The surface this nanobody covers is a stretch of beta strand, with a neighbouring strand, loop and helix, on a COQ10 START domain-containing coenzyme Q-binding protein from a SAR86 cluster bacterium. All structures and outcomes here are predictions from modelled interfaces, not measurements.

Target: MPSNFNYEEFIAKDSKEVFELISNFEDYKNFLPGCTDSEILSRTKDYDIGRLNFNFFNKDYFIESRNSKMPTELNIKQLKGPFNSLDASWKVVEKDLGCLVIFSVEFNAPILLRPFMQQSLIDTFASKFISAFLKKVS

Starting nanobody: DVQLVESGGGLVQPGGSLRLSCAASESSYRWQTMAWYRQGPGEQRELVAVIAIILAATYADSVKGRFTISRDNAKNMVYLLMSNLRPEDTAVYYCNRLSGSPWGQGTQVTVSS

Predicted structure:
Amino acid sequence: MPSNFNYEEFIAKDSKEVFELISNFEDYKNFLPGCTDSEILSRTKDYDIGRLNFNFFNKDYFIESRNSKMPTELNIKQLKGPFNSLDASWKVVEKDLGCLVIFSVEFNAPILLRPFMQQSLIDTFASKFISAFLKKVS
Amino acid sequence: DVQLVESGGGLVQPGGSLRLSCAASESSYRWQTMAWYRQGPGEQRELVAVIAIILAATYADSVKGRFTISRDNAKNMVYLLMSNLRPEDTAVYYCNRLSGSPWGQGTQVTVSS
């Protein structure tokens, strides 16, 4: 069965400004924990192909992804990487007093990653990634 | 289906205080932004206070300095501490996810001398 994490945070800031910061994929290397590189490998009419490199525990990983960007939503689907599957999304919804940032991820981890799939570790990694994004936009 | 149950309302004199409580049926609400709304007689429901997960709480201008929103994730509870209440705070108060869920019945707050 896939694992998932869903998260919502209110930010007292303009929704368009927040989304531009969150959806700037090529900036991720400058603030995401463990991220050593982030780039767009190619652009098409319907989506971009992106690549993120990570170093965790002195081991290198990468994710190549299909990135679909809409006015208030960014969808990231793994094409190549360490998971059997990974689908993530950011959505920013305008609200009174600010906006609501919605992050969702669903993934299937292979046996190699199984020791890291305890819920407390998943929550810890997710919190660090989310906090980095929140620090960027706050 | 998720149910939110508001309580703690009542009749209070101007200048008084009340603490509203919101019980959520599911623990997943710890990862969601929660809010209090109110609806006065003949009015639309309005956002009063927002409690995020990591970032600071936010309040409507009409209640800043008088109301405090808080949460206890271990108990799946959200609270609204209302102080220095005014007649214009009279309303049915509702809690909800900021993203939206079915509304509960709310709790009536009446501020009258």
């Amino acid at each position: 069965m896939p694992s998932n994490f869903n998260y919502e945070e209110f930010i007292a800031k303009d929704s368009k400004e927040v989304f531009e910061l969150i959806s700037n994929f090529e900036d991720y290397k400058n603030f995401l924990p463990g991220c050593t590189d982030s780039e767009i490998l190619s652009r098409t009419k319907d989506y971009d192909i992106g690549r993120l490199n990570f170093n965790f525990f002195n081991k290198d990983y990468f994710i190549e992804s299909r990135n679909s960007k809409m006015p208030t939503e960014l969808n990231i689907k793994q094409l190549k990487g360490p998971f059997n599957s990974l689908d993530a999304s950011w959505k920013v919804v305008e609200k009174d007093l600010g906006c609501l940032v919605i992050f969702s991820v669903e993934f299937n981890a292979p046996i190699l990653l199984r020791p890291f799939m305890q819920q407390s570790l998943i929550d810890t990694f997710a919190s660090k990634f989310i906090s980095a994004f929140l620090k960027k936009v706050s | 289906d998720v149910q939110l149950v508001e309580s703690g309302g009542g009749l209070v004199q101007p200048g008084g205080s009340l603490r509203l409580s919101c019980a959520a049926s599911e623990s997943s609400y710890r990862w969601q932004t929660m809010a209090w709304y109110r609806q006065g007689p003949g009015e639309q429901r309005e956002l009063v206070a927002v409690i995020a997960i990591i970032l600071a709480a936010t309040y409507a201008d009409s209640v800043k300095g008088r109301f405090t929103i808080s949460r206890d994730n271990a108990k799946n509870m959200v609270y609204l501490l209302m102080s220095n209440l005014r007649p214009e705070d009279t309303a049915v108060y509702y809690c909800n996810r900021l993203s939206g869920s079915p509304w509960g019945q709310g709790t009536q707050v009446t501020v009258s001398s």

Numbering is sequential along each chain, not by an antibody scheme. The binder's CDR1 and CDR2 hydrogen-bond along the target strand at E8, E9 and F10, while CDR3 reaches the target's K95 and L100. Each variant is compared with the parent, the best design so far.

With T33->Y, the binder is predicted to end up binding worse. In CDR1, T33 hydrogen-bonds to the backbone of the target's E8 and F10 and packs against F10 and L100. The variant cannot be placed confidently, perhaps because a ring has no room so near the strand.

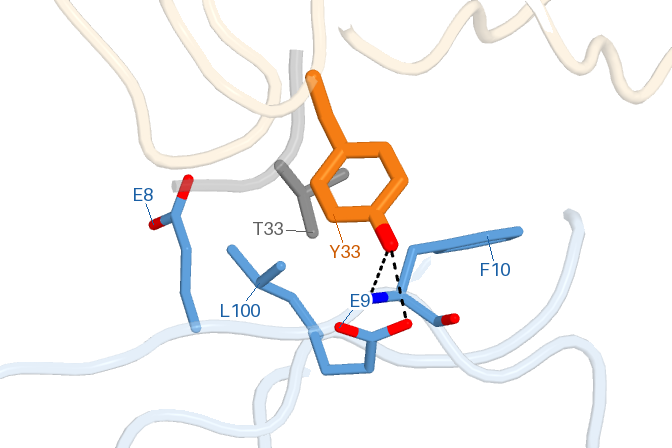
T33->Y near target E8, E9, F10 and L100, with the old side chain gray, the new one orange and target residues blue. Here and below, any dashes link polar atoms that lie close in one sampled model; the description keeps to bonds found in a majority of the models.

After L98->T, predicted binding deteriorates sharply. This CDR3 leucine lies against the target's F10, K95 and L100, with a backbone hydrogen bond to K95. No reliable pose emerges for threonine, which is probably too short and polar to fill that hydrophobic space.

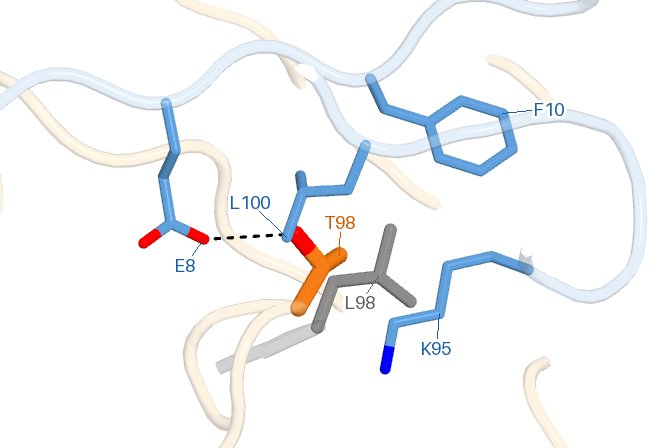
L98->T near target E8, F10, K95 and L100.

Together, T33->R and L98->F seem to hurt predicted binding badly. Both original residues touch the target's F10 and L100, so crowding is plausible. The model settles on no convincing complex, however, and neither substitution can be singled out.

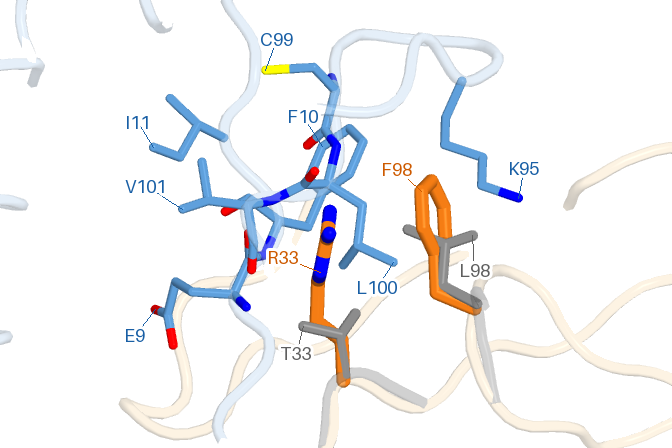
T33->R and L98->F, laid onto the parent's pose, near target E9, F10, K95 and L100.

If S99->D is introduced, binding is expected to weaken greatly. In CDR3, S99 hydrogen-bonds to the target's E8. The variant's placement is uncertain, but aspartate would put one negative charge beside another, a likely source of repulsion.

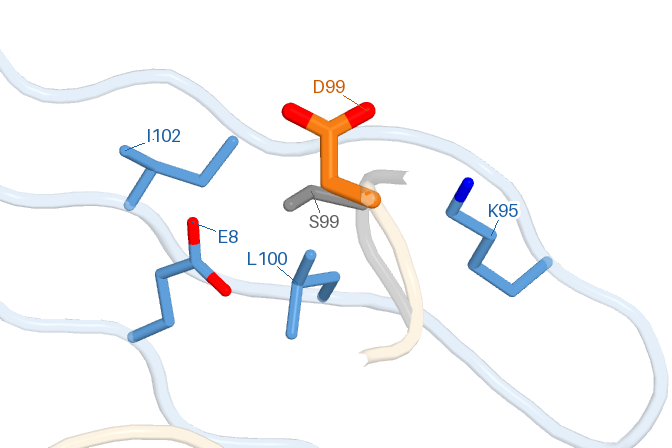
S99->D near target E8, K95, L100 and I102.

For T33->M with A52->K, the predicted verdict is severe impairment. T33 sits tight against the target strand, and A52, in CDR2, touches the target's E9. Lysine might seem a good partner for that glutamate, yet no trustworthy pose results. Either longer side chain could be responsible.

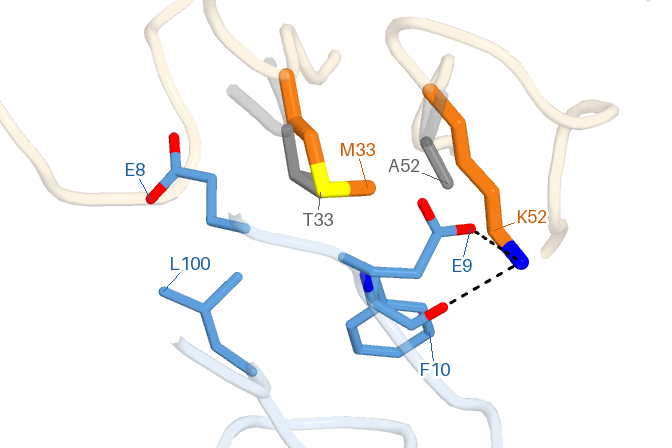
T33->M and A52->K near target E8, E9, F10 and L100.

Against this target, T33->S makes for a much better predicted binder. Serine keeps the hydrogen bonds to the target's E8 and F10 backbone, gives up L100, and adds packing and a hydrogen bond with E9. The binder's R97 gains a salt bridge to E8, although its A52 and L55 lose contact with E9. Removing a methyl while keeping the hydroxyl may let the loop settle more comfortably. This variant becomes the parent.

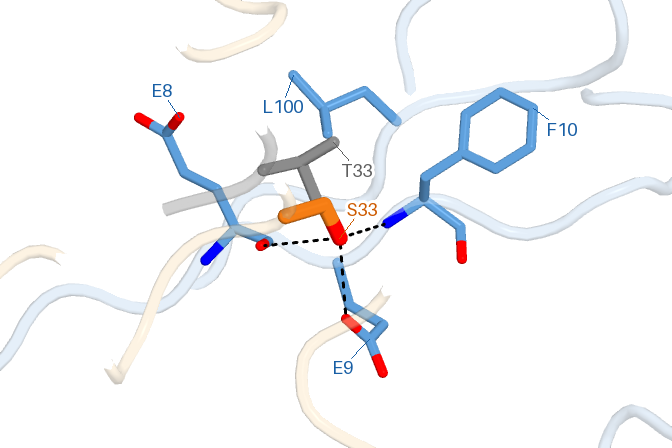
T33->S near target E8, E9, F10 and L100.

With V50->G, the modelled binder ends up binding far worse. In CDR2, V50 rests against the target's F10. Glycine removes that hydrophobic support and may also loosen the binder's own strand; the complex can no longer be modelled with confidence.

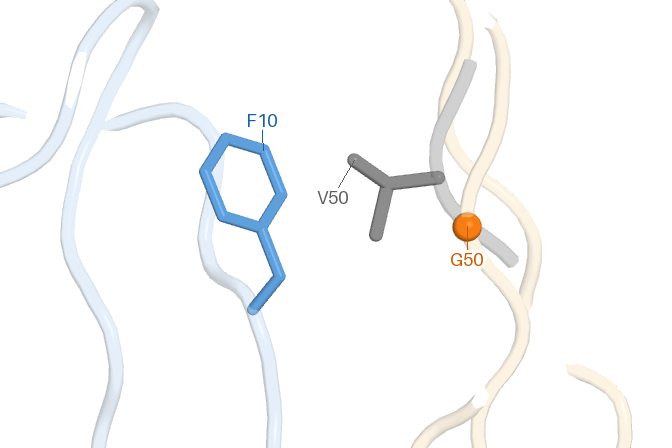
V50->G beside target F10.

After Q32->R, predicted binding improves. This CDR1 glutamine only packs against the target's E8. Arginine adds a salt bridge to it, touches N6 and hydrogen-bonds to the N6 backbone. These gains apparently outweigh the loss of binder W31's contact with target F5 and binder I53's with target Y7. R32 is carried forward.

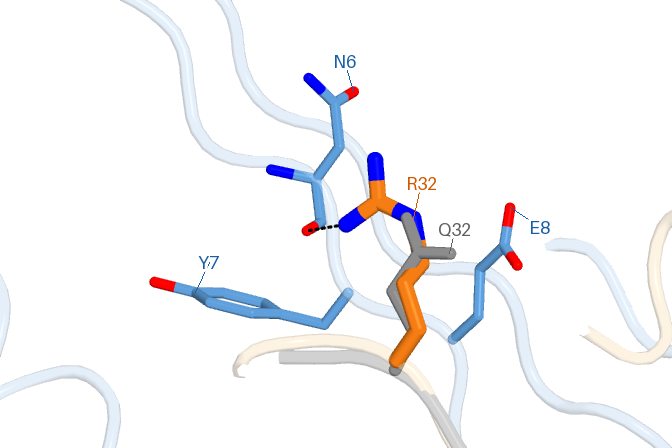
Q32->R near target N6, Y7 and E8.

Pairing R32->Q with S99->V seems to help predicted binding. The reversion gives up arginine's salt bridge and N6 contacts, while valine trades a hydrogen bond with the target's E8 for hydrophobic packing on L100. The binder's W31 regains target F5 and adds S127, and I53 regains Y7, though S33 and I53 each lose a contact with E9. This design differs from the earlier T33->S parent only by V99, so valine earns the credit for surpassing it. It is the new parent.

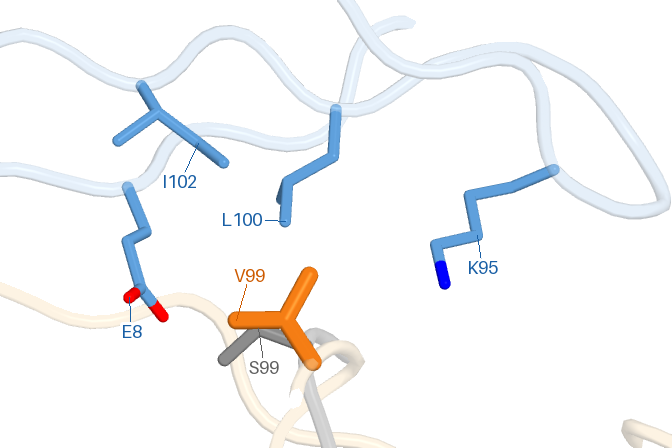
S99->V near target E8, K95, L100 and I102.

If Q32->R is introduced again, now alongside V99, binding is expected to weaken. Arginine again bridges to the target's E8 and bonds to the N6 backbone, but the binder's I54 loses target S131 and L55 loses E9. New W31 contacts with the target's A126 and I130 evidently do not compensate. The same substitution can help one parent and harm another.

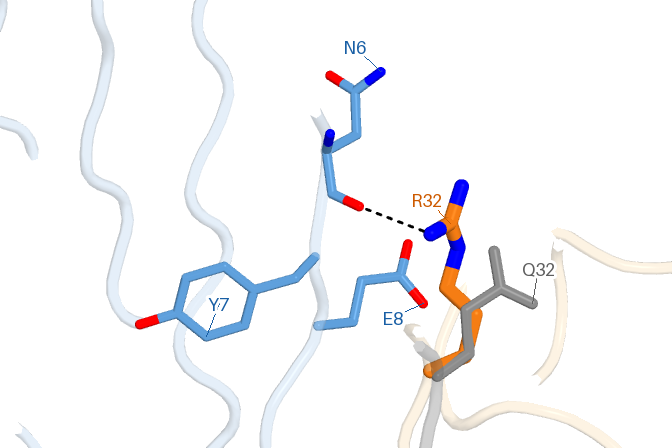
Q32->R near target N6, Y7 and E8.

For I53->T with V99->S, the computed verdict is impairment. Threonine, in CDR2, stays against the target's Y7 and adds a hydrogen bond to E9, while serine exchanges L100 for E8. Meanwhile, the binder's I54 and L55 lose their backbone hydrogen bonds to E9, and S33 loses one to the E8 backbone. Giving up valine probably costs something, but threonine's share is unresolved.

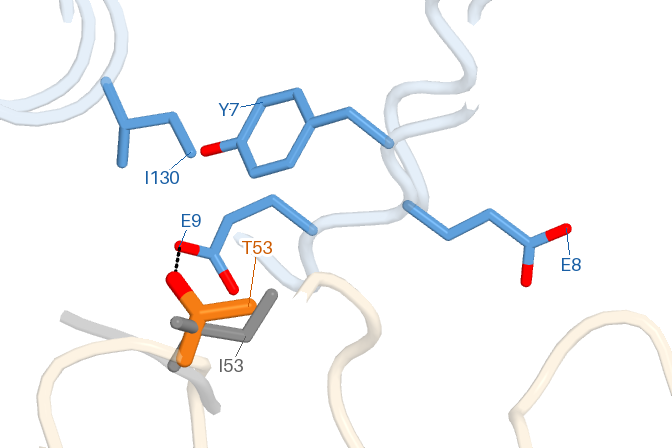
I53->T near target Y7, E8, E9 and I130.

L55->R makes for a worse predicted binder. This CDR2 leucine packs against the target's E9 and I11, and its backbone bonds to E9. Despite its complementary charge, arginine keeps no lasting contact, and the binder's W31 and I54 lose the target's S127 and S131, respectively.

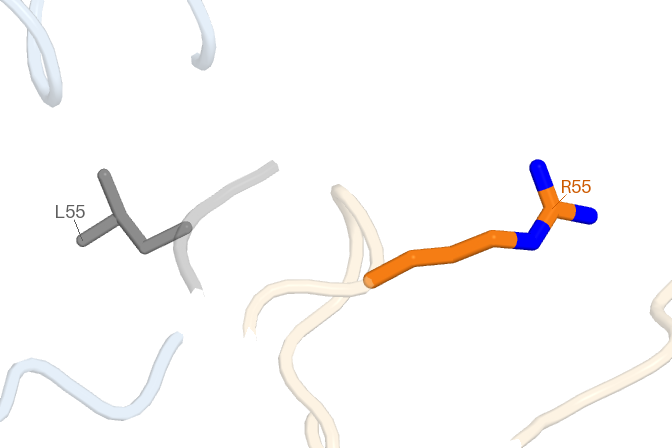
L55->R, with the parent laid onto the new pose and no target residue close enough to draw.

With L55->D, the binder is also predicted to end up weaker. Aspartate holds none of leucine's contacts, and neighbouring I54 loses its backbone bond to the target's E9. Repulsion may contribute, but since both charges fare poorly, lost leucine packing is the simpler inference.

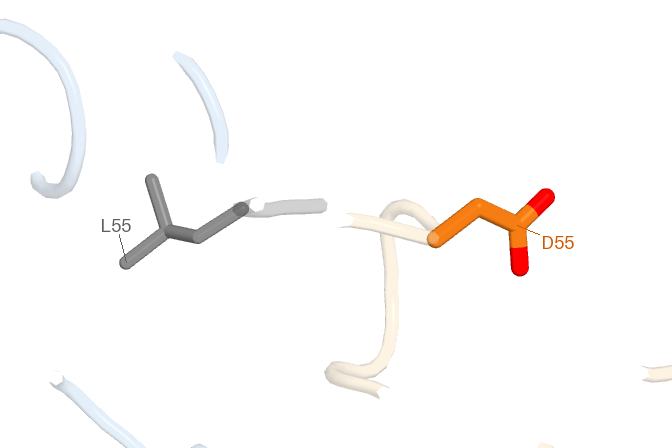
L55->D, with the parent laid onto the new pose and no target residue near enough to show.

After W31->F and I53->T, predicted binding deteriorates. Phenylalanine keeps the CDR1 tryptophan's contacts with the target's F5, Y7, E8 and D123, but not S127. Threonine adds hydrogen bonds to Y7 and E9, and the binder's R30 forms a salt bridge with D123. Those polar gains may not repay the reduced hydrophobic bulk, though the two substitutions cannot be separated.

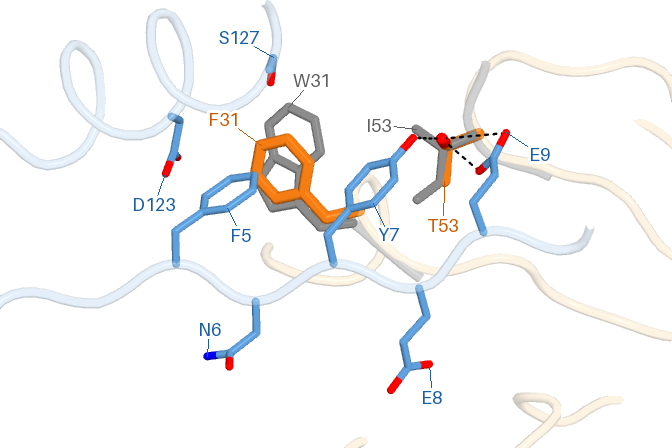
W31->F and I53->T near target F5, Y7, E8, E9, D123 and S127.

A52->Y seems to hurt predicted binding greatly. Alanine's methyl sits against the target's E9, and tyrosine leaves the model without a dependable pose. The ring is probably too large for this gap.

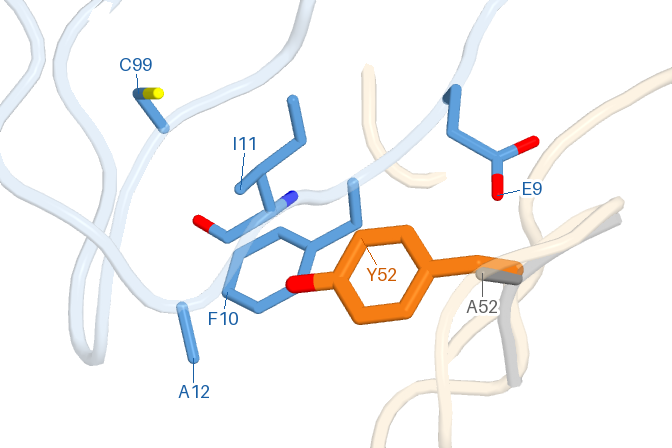
A52->Y, laid onto the parent's pose, near target E9, F10, I11 and A12.

If I54->V and Y59->R are introduced in CDR2, binding is expected to weaken. Valine keeps the backbone bond to the target's E9 and the packing on L134, but no longer reaches S131. Position 59 only grazes the target's L97 with either residue. The shorter reach is a plausible cause, but an effect of arginine cannot be excluded.

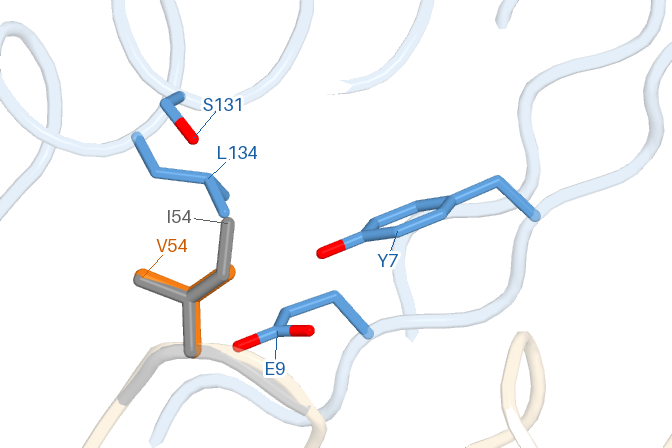
I54->V near target Y7, E9, S131 and L134.

For L55->Y, the predicted verdict is impairment. Tyrosine makes no persistent contact where leucine held the target's E9 and I11, and the binder's I54 loses S131. Even a largely hydrophobic replacement falls short, suggesting that leucine's shape matters.

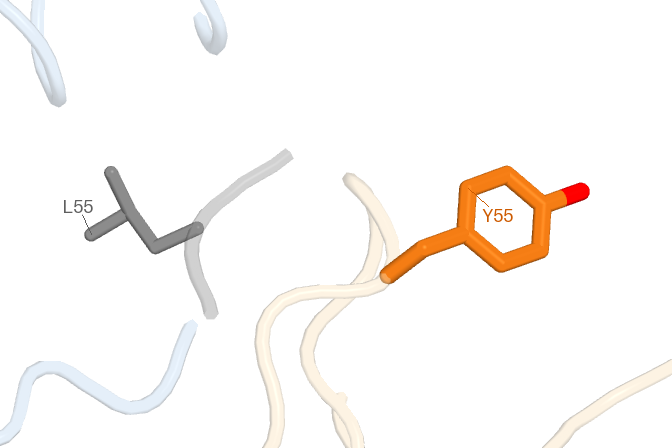
L55->Y, with the parent laid onto the new pose and no target residue within drawing range.

The best design overall carries T33->S and S99->V. Its modelled interface is confident, and it is predicted to bind far better than the starting nanobody.

Final nanobody: DVQLVESGGGLVQPGGSLRLSCAASESSYRWQSMAWYRQGPGEQRELVAVIAIILAATYADSVKGRFTISRDNAKNMVYLLMSNLRPEDTAVYYCNRLVGSPWGQGTQVTVSS

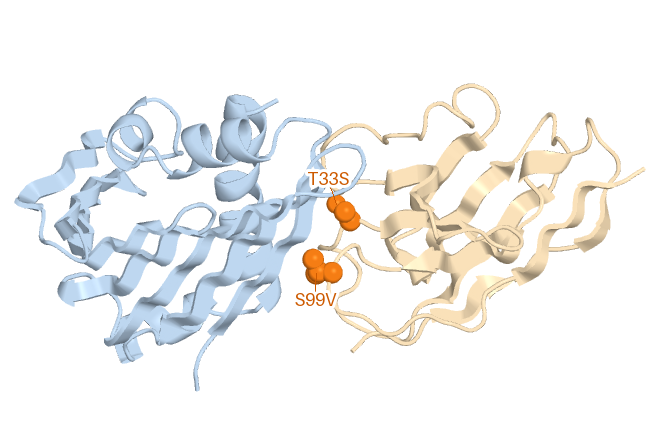
The final complex, with the target pale blue, the binder pale orange and the side chains changed by T33->S and S99->V as orange spheres.

The predictions favor a binder that keeps backbone hydrogen bonds to the target's E8 and E9, through positions 31, 33 and 53 to 55. Residues closest to that strand do best small, with serine at 33 and alanine at 52. Around them, the models favor hydrophobic packing: V50 and L98 on the target's F10, L98 and V99 on L100, and L55 on I11. The best design also keeps W31, I53 and I54 against the target's Y7 and nearby helix, though these were only changed in pairs.

The target's E8 has a charged partner in the binder's R97, and once V99 is present, glutamine is preferred to arginine at 32. The predictions argue against bulk at 33 or 52, shrinking 50 or 98, an acid at 99, and charged or aromatic replacements for L55. Extra hydrogen bonds and salt bridges are no guarantee of better predicted binding when they come at the cost of packing or backbone pairing.